# Substitutions in a nanobody against a Paenibacillus HTH cro/C1-type domain-containing protein

The nanobody covered a surface of helices and neighbouring loops that mixed charged side chains with a few nonpolar ones. The target was an HTH cro/C1-type domain-containing protein from Paenibacillus, and the sequence used may represent only one domain of it.

Target sequence: MRVTRGRCLLQDWIDSKGWTQAEYAKRSGRPKRIISHFCNNERVMKPEDEYAASLIFDCRMEDLHEWIVVQDDKE

Starting nanobody (VHH): QVQLVETGGGLVQPGGSLRLSCAASGFTFRFYDMGWARQVPGKGLEWVSYISPSGRTRYQDSVKGRFTISRDNAKSTVYLQMNSLKPEDTAVYYCATVQKDDSGDIYFDSWGQGTQVTVSS

In silico complex, binder last:
Amino acid sequence: MRVTRGRCLLQDWIDSKGWTQAEYAKRSGRPKRIISHFCNNERVMKPEDEYAASLIFDCRMEDLHEWIVVQDDKE
Amino acid sequence: QVQLVETGGGLVQPGGSLRLSCAASGFTFRFYDMGWARQVPGKGLEWVSYISPSGRTRYQDSVKGRFTISRDNAKSTVYLQMNSLKPEDTAVYYCATVQKDDSGDIYFDSWGQGTQVTVSS
Repeated sequence: MRVTRGRCLLQDWIDSKGWTQAEYAKRSGRPKRIISHFCNNERVMKPEDEYAASLIFDCRMEDLHEWIVVQDDKE
Repeated sequence: QVQLVETGGGLVQPGGSLRLSCAASGFTFRFYDMGWARQVPGKGLEWVSYISPSGRTRYQDSVKGRFTISRDNAKSTVYLQMNSLKPEDTAVYYCATVQKDDSGDIYFDSWGQGTQVTVSS
């Protein structure tokens, strides 16, 4: 089994609150430029960024990305 | 466009149970806090319960222990199980998306058309 991180969902979470990226930057304590880079998949969120987002949105850390699971074919 | 459709209302005797359902469409359901509010005859609109995307729940004190909110993100549906119903629970029940302001106060953003619950006294 192989697992690959897919698309970052941070923008979707921000949108669900009616916030701008600037508003999320203020709440998370990260510069807006960094938030923009996460949302555009130009920078990968570290576990600390994922945890902060999970607290802010009341979601799980794994909910910040899509995940692609490829299973071995043993048939 | 956001659509919320409530079903499951009806007439029930005191002590009875009902399960409300709310089918959601037109938005990405899994990212939203969802909730129930009710319009009690002769009184204003009041919140009943809400549920976060991770499944954490809150209840108004008057329904705590009797009502259970739940969600199924795969079906884009939120539920309200209402047990031990009282005449005071008679109201139009609305499903809604829920937001918090900077003070932590909740408010309801998008609404359904409502479903009538009547508990005969």

Residues are numbered sequentially along each chain, not by an antibody scheme. All structures were predicted, and every effect came from comparing computed interface scores, not from measurement.

In the starting model, the nanobody's CDR1 loop lay against target L9, D12, W13, S16, K17 and D63. CDR2 met target W13, D58 and C59, and CDR3 reached target S16, K17 and R27. Each round made substitutions in the running best, initially the starting design, and was compared with it. Residues belong to the nanobody unless assigned to the target.

1. The first round combined F31Y+P53A+S54I. In CDR1, F31 had packed against target L9, D12 and W13 and hydrogen-bonded through its backbone to target S16. In CDR2, P53 had rested on target W13, while S54 had touched target C59 and made three hydrogen bonds to target D58. The variant was far inferior by the score and was dropped. It had no reliable pose, and the loss could not be divided among the three substitutions.

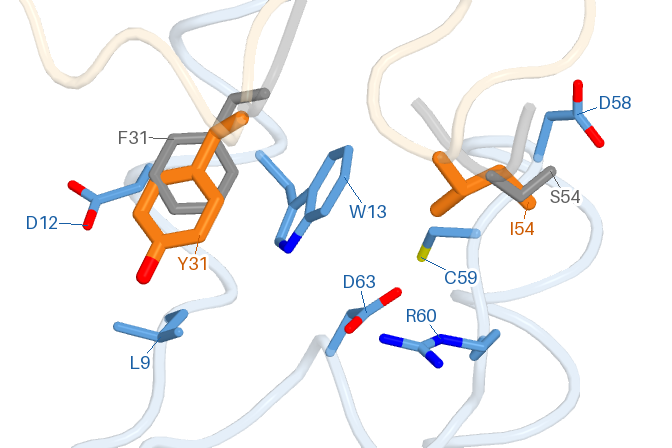
F31Y and S54I near target L9, W13, D58 and C59, with old side chains in gray, new ones in orange and target residues in blue. Here and below, any dashes link polar atoms that lie close in one sampled model; the text goes by what most predictions agree on, which may be fewer bonds.

2. G55D added an acidic side chain at a CDR2 position that had no consistent target contact. It was predicted to be harmless but brought no gain, so glycine stayed. The aspartate also made no lasting contact, which probably explains the indifference.

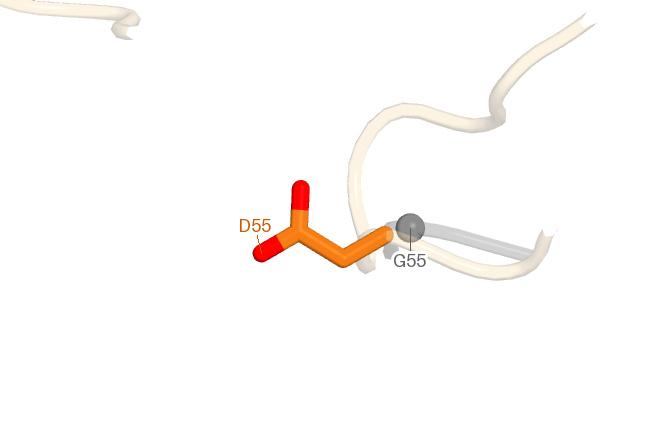
G55D, with no target residue close enough to be drawn.

3. F31Y was tested alone, adding a hydroxyl to the ring that lay on target L9, D12 and W13. This variant was predicted to bind more weakly and was set aside. Its placement was uncertain, but a polar tip may be hard to accommodate between leucine and tryptophan. The loss was smaller than in round 1, suggesting that the CDR2 substitutions there had added a cost.

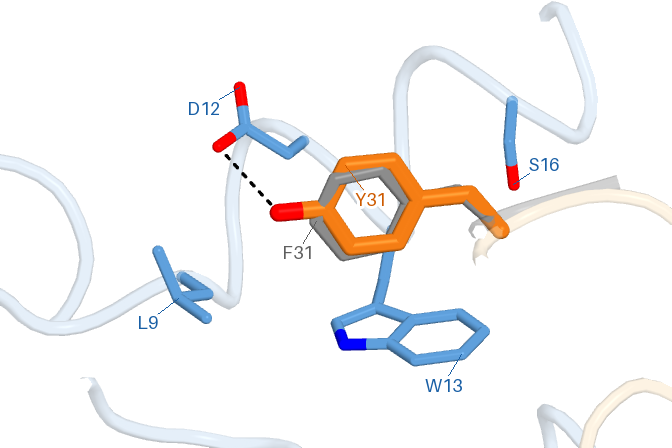
F31Y beside target L9, D12, W13 and S16.

4. R30N+Y32D+D33E altered three CDR1 residues. R30 had formed a salt bridge with target D63, Y32 had leaned on target S16, and D33 had paired with target K17. The set was predicted to be very harmful and was not kept. No dependable complex emerged. Removing a positive charge and adding a negative one near target D12 and D63 may have contributed.

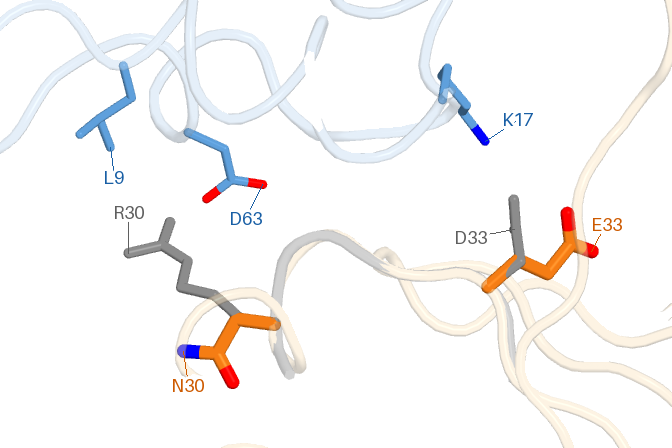
D33E and R30N overlaid on the earlier design's pose, with target L9, K17 and D63.

5. P53R+S54Y+R56G changed the CDR2 residues that had packed on target W13, hydrogen-bonded to target D58 and formed a salt bridge with that aspartate, respectively. Predicted binding was much weaker, and the starting design remained the running best. The model could not place the variant with confidence. Plausibly, the loop suffered from losing its rigid proline along with two side chains that held target D58.

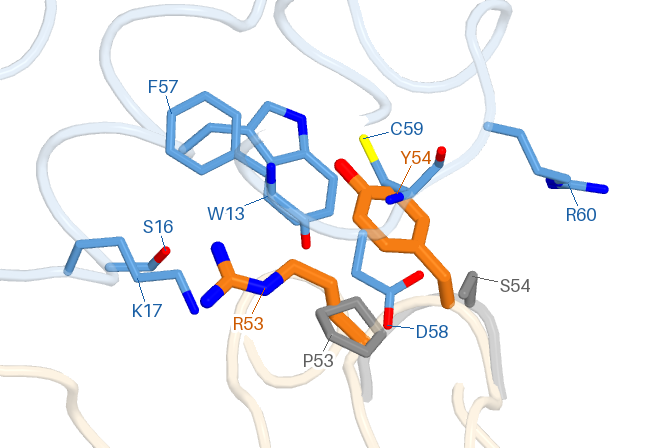
S54Y and P53R superimposed on the earlier design's pose, near target W13, D58, C59 and R60.

6. F31H put an imidazole in place of the phenyl ring packed against target L9 and W13. By the score it was far inferior, and it was discarded. The pose was unresolved. Histidine is aromatic but smaller and more polar than phenylalanine, so it probably covered this nonpolar patch less well.

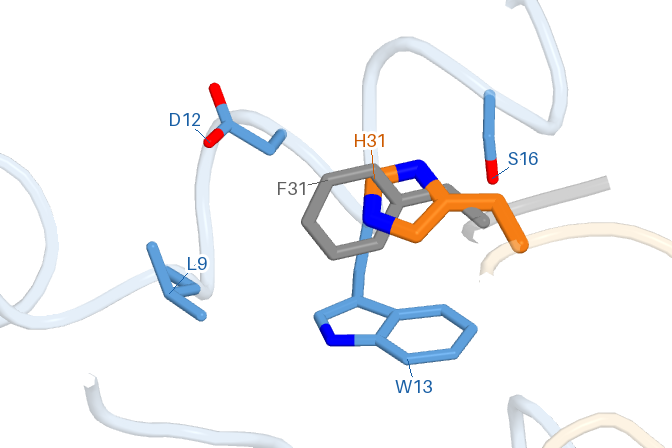
F31H with target L9, D12, W13 and S16.

7. Q99R replaced a CDR3 glutamine that had hydrogen-bonded to the backbone of target S16 and lain against target K17. The substitution was predicted to be harmful and was not adopted. No trustworthy contacts could be read from the model, although a positive charge next to that lysine would be expected to repel it.

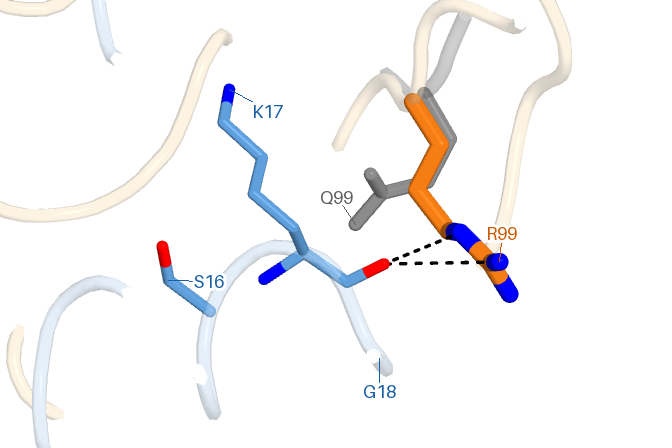
Q99R near target S16, K17 and G18.

8. F31N+R56Y+Q99H touched all three CDRs: the ring on target L9 and W13, the salt bridge to target D58, and the hydrogen bond to target S16. The variant was predicted to bind far more weakly and went no further. Its binding mode was undefined. Losing the phenyl ring could have been enough, given the single substitutions there, but the three effects were not separated.

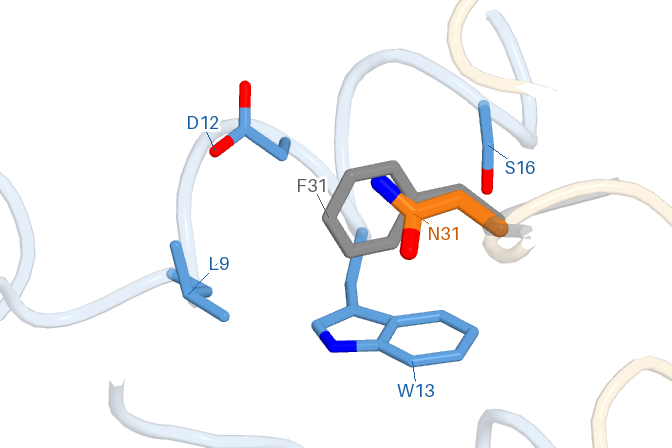
F31N laid onto the earlier design's pose, with target L9, D12, W13 and S16.

9. F31L exchanged the ring against target L9, D12 and W13 for a branched aliphatic side chain. It was predicted to be strongly harmful, so phenylalanine was retained. There was again no convincing pose. Together with tyrosine and histidine, this suggested that neither aromatic nor hydrophobic character sufficed alone, and that the site preferred a flat, wholly nonpolar ring.

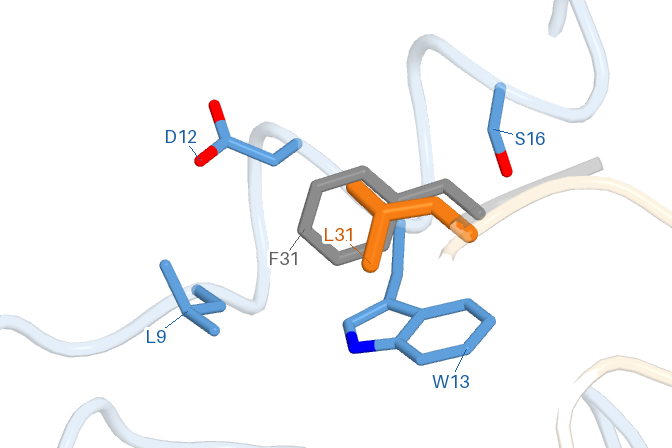
F31L facing target L9, D12, W13 and S16.

10. Y32P+S52T+R56N replaced the tyrosine on target S16 and two CDR2 residues that had packed on target D58, S52 with a hydrogen bond and R56 with a salt bridge. The result was far inferior by the score, leaving the running best unchanged. The variant lacked a well-defined pose. Proline may have distorted CDR1, and asparagine could not supply the charge that had paired with the aspartate.

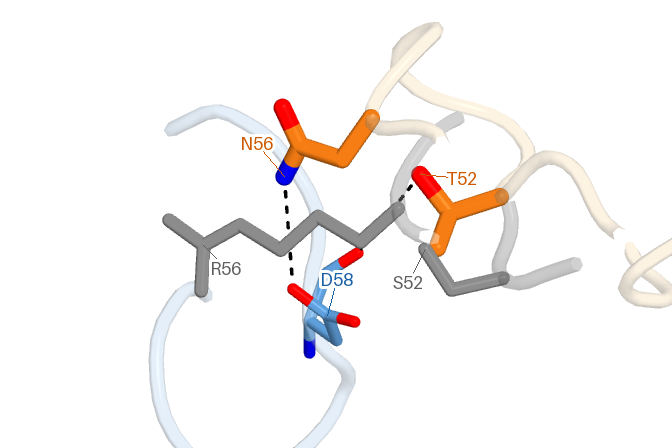
S52T and R56N around target D58.

11. Y32D+S54F+D102Q changed the tyrosine on target S16, the serine bonded to target D58, and a CDR3 aspartate that had formed a salt bridge with target R27. Much weaker binding was predicted, and none of the three was kept. The model gave no firm placement. Disturbing three separate parts of the interface probably left too little to hold the nanobody in position.

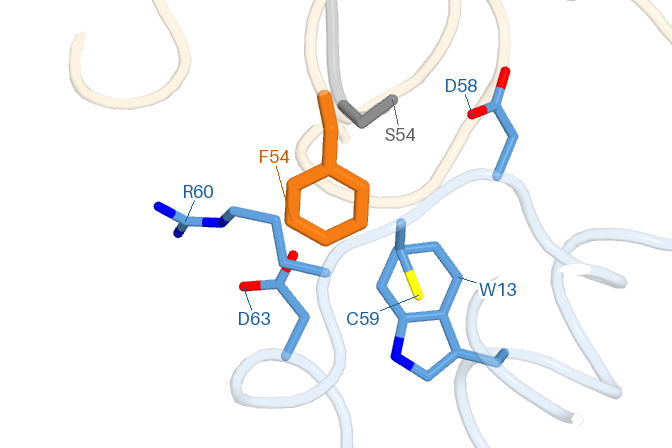
S54F overlaid on the earlier design's pose, near target W13, D58, C59 and R60.

12. In D33S+G55D+R58Y, only D33 had had a consistent contact, its salt bridge to target K17; G55 and R58 in CDR2 had had none. The variant was superior by the score and became the running best, with all three substitutions carried forward. S33 and D55 made no regular contact, and the nanobody's Y58 only grazed target D58. The salt bridge was therefore dispensable in this combination, but the contacts did not explain the gain. G55D had been neutral alone, which pointed toward the other two without distinguishing them.

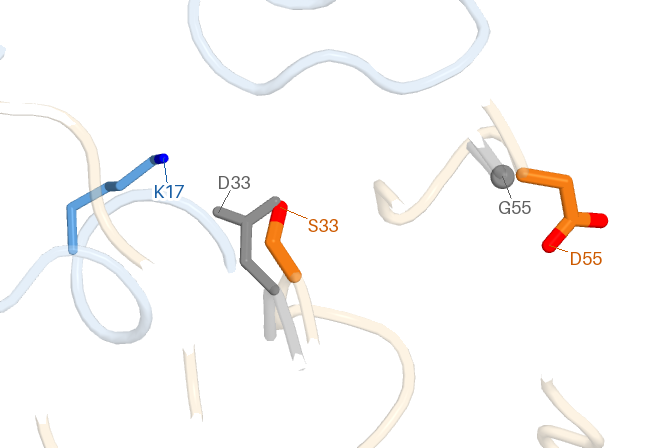
D33S and G55D, with target K17.

13. F29L shortened a CDR1 side chain that had made no persistent contact with the target. The variant was predicted to bind much more tightly and took over as the running best. L29 did not engage the target either, but P53 now packed on target D58 and C59 as well as W13. Position 29 usually points into the nanobody beneath CDR1, so leucine may have let the neighbouring loops settle closer to the target.

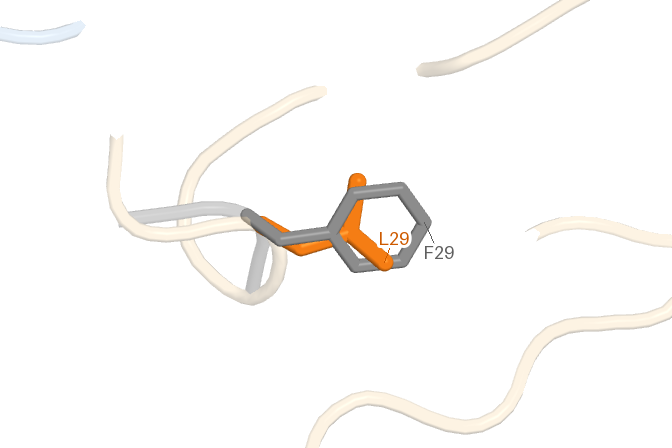
F29L, with no target residue near enough to be shown.

14. Y32G+P53D+D102N removed the ring on target S16, replaced the proline on target W13, D58 and C59, and neutralized the partner of target R27. These substitutions were predicted to be very harmful together and were rejected. With no credible pose, the cause stayed open. An aspartate beside target D58 would be expected to repel it, and glycine may have loosened CDR1.

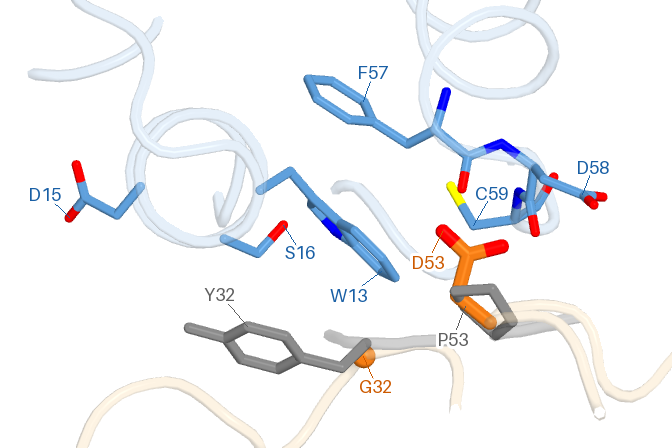
P53D and Y32G superimposed on the earlier design's pose, with target W13, S16, D58 and C59.

15. D55T replaced the CDR2 aspartate, which had no stable target contact, with a neutral residue. The score was essentially unchanged, and D55 stayed. Threonine found no partner either. Glycine, aspartate and threonine had now performed alike, as expected for a position outside the contact surface.

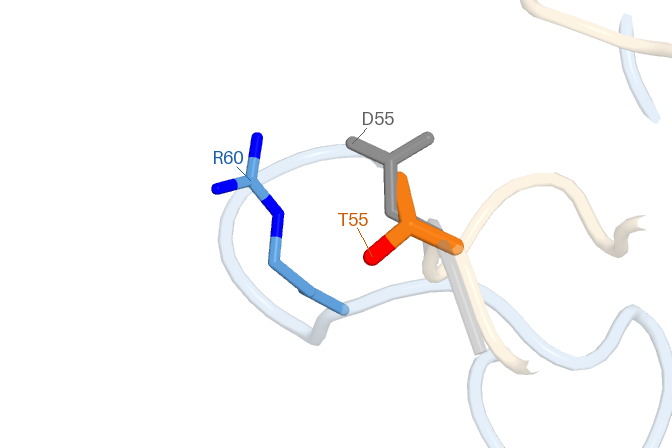
D55T near target R60.

16. S54P+Y58F+D102L changed the serine hydrogen-bonded to target D58, the tyrosine that brushed the same residue, and the aspartate paired with target R27. The variant was inferior by the score and was not carried forward. P54 packed on target C59 and R60 but made no hydrogen bond to target D58, F58 lost contact, and L102 only skimmed target R27. S52 and P53 also stopped packing on target D58, and P53 left target C59. Proline has neither a backbone NH nor a hydroxyl, which may have released CDR2, though the lost salt bridge could also have mattered.

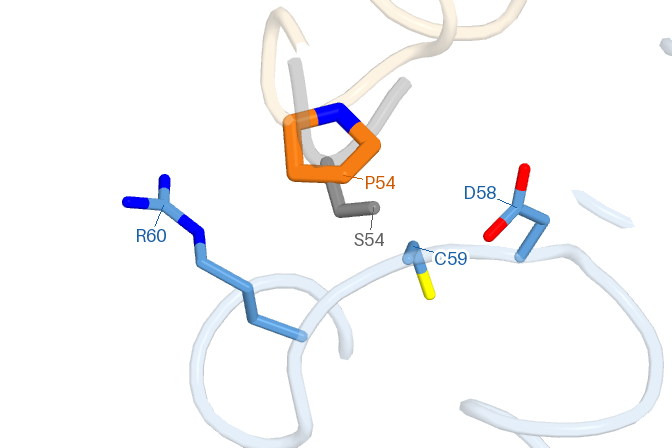
S54P beside target D58, C59 and R60.

17. F31N+Y32L+P53Y replaced both residues packed on target W13, along with the tyrosine on target S16. The design was predicted to bind far more weakly, and the running best stood. Its position on the target could not be established. The outcome fitted the earlier sensitivity of position 31, although the other two substitutions may have added to it.

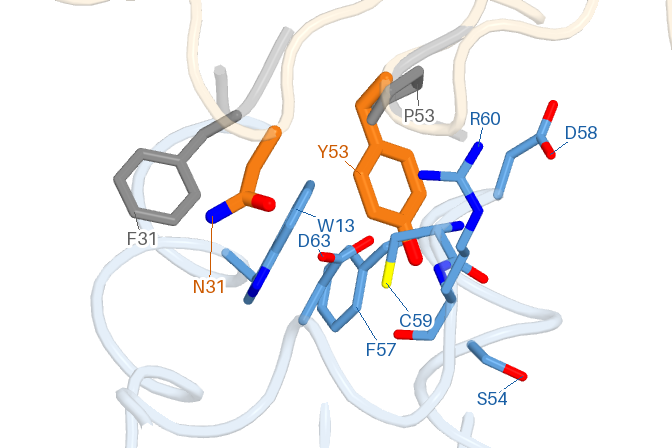
P53Y and F31N laid onto the earlier design's pose, with target W13, F57, D58 and C59.

18. S54R put a long, basic side chain where serine had made three hydrogen bonds to target D58 and touched target C59. It was predicted to be harmless, with no advantage, and serine was retained. R54 kept the backbone-to-backbone hydrogen bond and packed on target D58, C59 and R60. S52 gained a hydrogen bond to target D58, while P53 lost its contact with target C59. The new contacts apparently offset the lost ones, so size alone was unlikely to explain the earlier losses involving position 54.

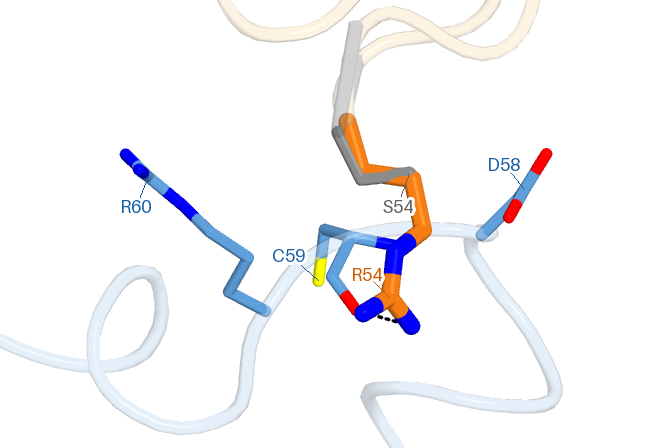
S54R with target D58, C59 and R60.

19. P53W introduced a large indole where proline had fitted against target W13, D58 and C59. This was predicted to be highly harmful and was not retained. The model did not settle on a pose. Tryptophan may have been too large for the space, and it also removed the backbone restraint of proline, as had every other replacement at this position.

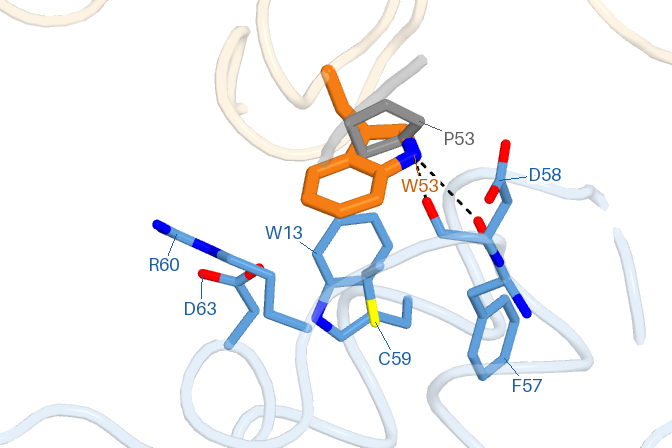
P53W among target W13, F57, D58 and C59.

The best design overall was that of round 13, which carried F29L+D33S+G55D+R58Y. It was far superior to the starting design by the score, although its predicted interface was only moderately confident.

Final nanobody: QVQLVETGGGLVQPGGSLRLSCAASGFTLRFYSMGWARQVPGKGLEWVSYISPSDRTYYQDSVKGRFTISRDNAKSTVYLQMNSLKPEDTAVYYCATVQKDDSGDIYFDSWGQGTQVTVSS

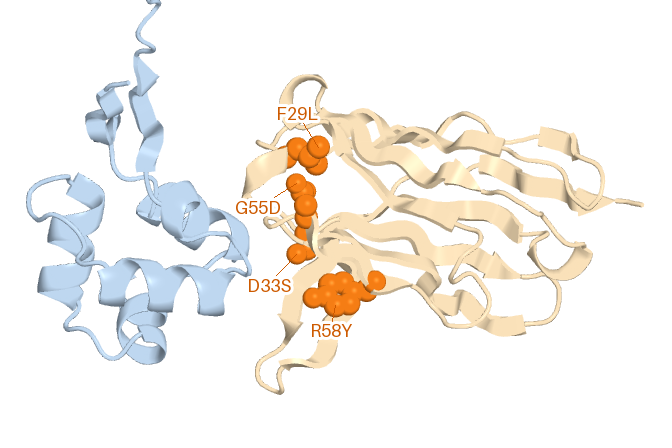
The final complex, with the target in pale blue, the nanobody in pale orange and side chains that differ from the start as orange spheres.

The predictions favored a binder that covers the target's L9/W13 patch and holds its D58/C59 loop. At position 31 they favored phenylalanine, since tyrosine, histidine and leucine were each inferior by the score. At position 53 they favored a compact proline, which no variant replaced without a loss, though only tryptophan was tested alone. Position 54 appeared to need a residue that keeps the backbone hydrogen bond to target D58, as serine and arginine both did, with S52 and a basic R56 supporting it.

Around this core, the favored design paired R30 with target D63 and D102 with target R27, and placed Y32 and a neutral Q99 against target S16. Of these four, only Q99 was changed alone, so the need for the others is less certain. Position 55 was tolerant, and the salt bridge to target K17 could be given up. The largest predicted gain came from leucine at position 29, outside the contact surface. The predictions argued against altering the ring at 31, adding bulk at 53, placing arginine at 99, or replacing several contact residues at once.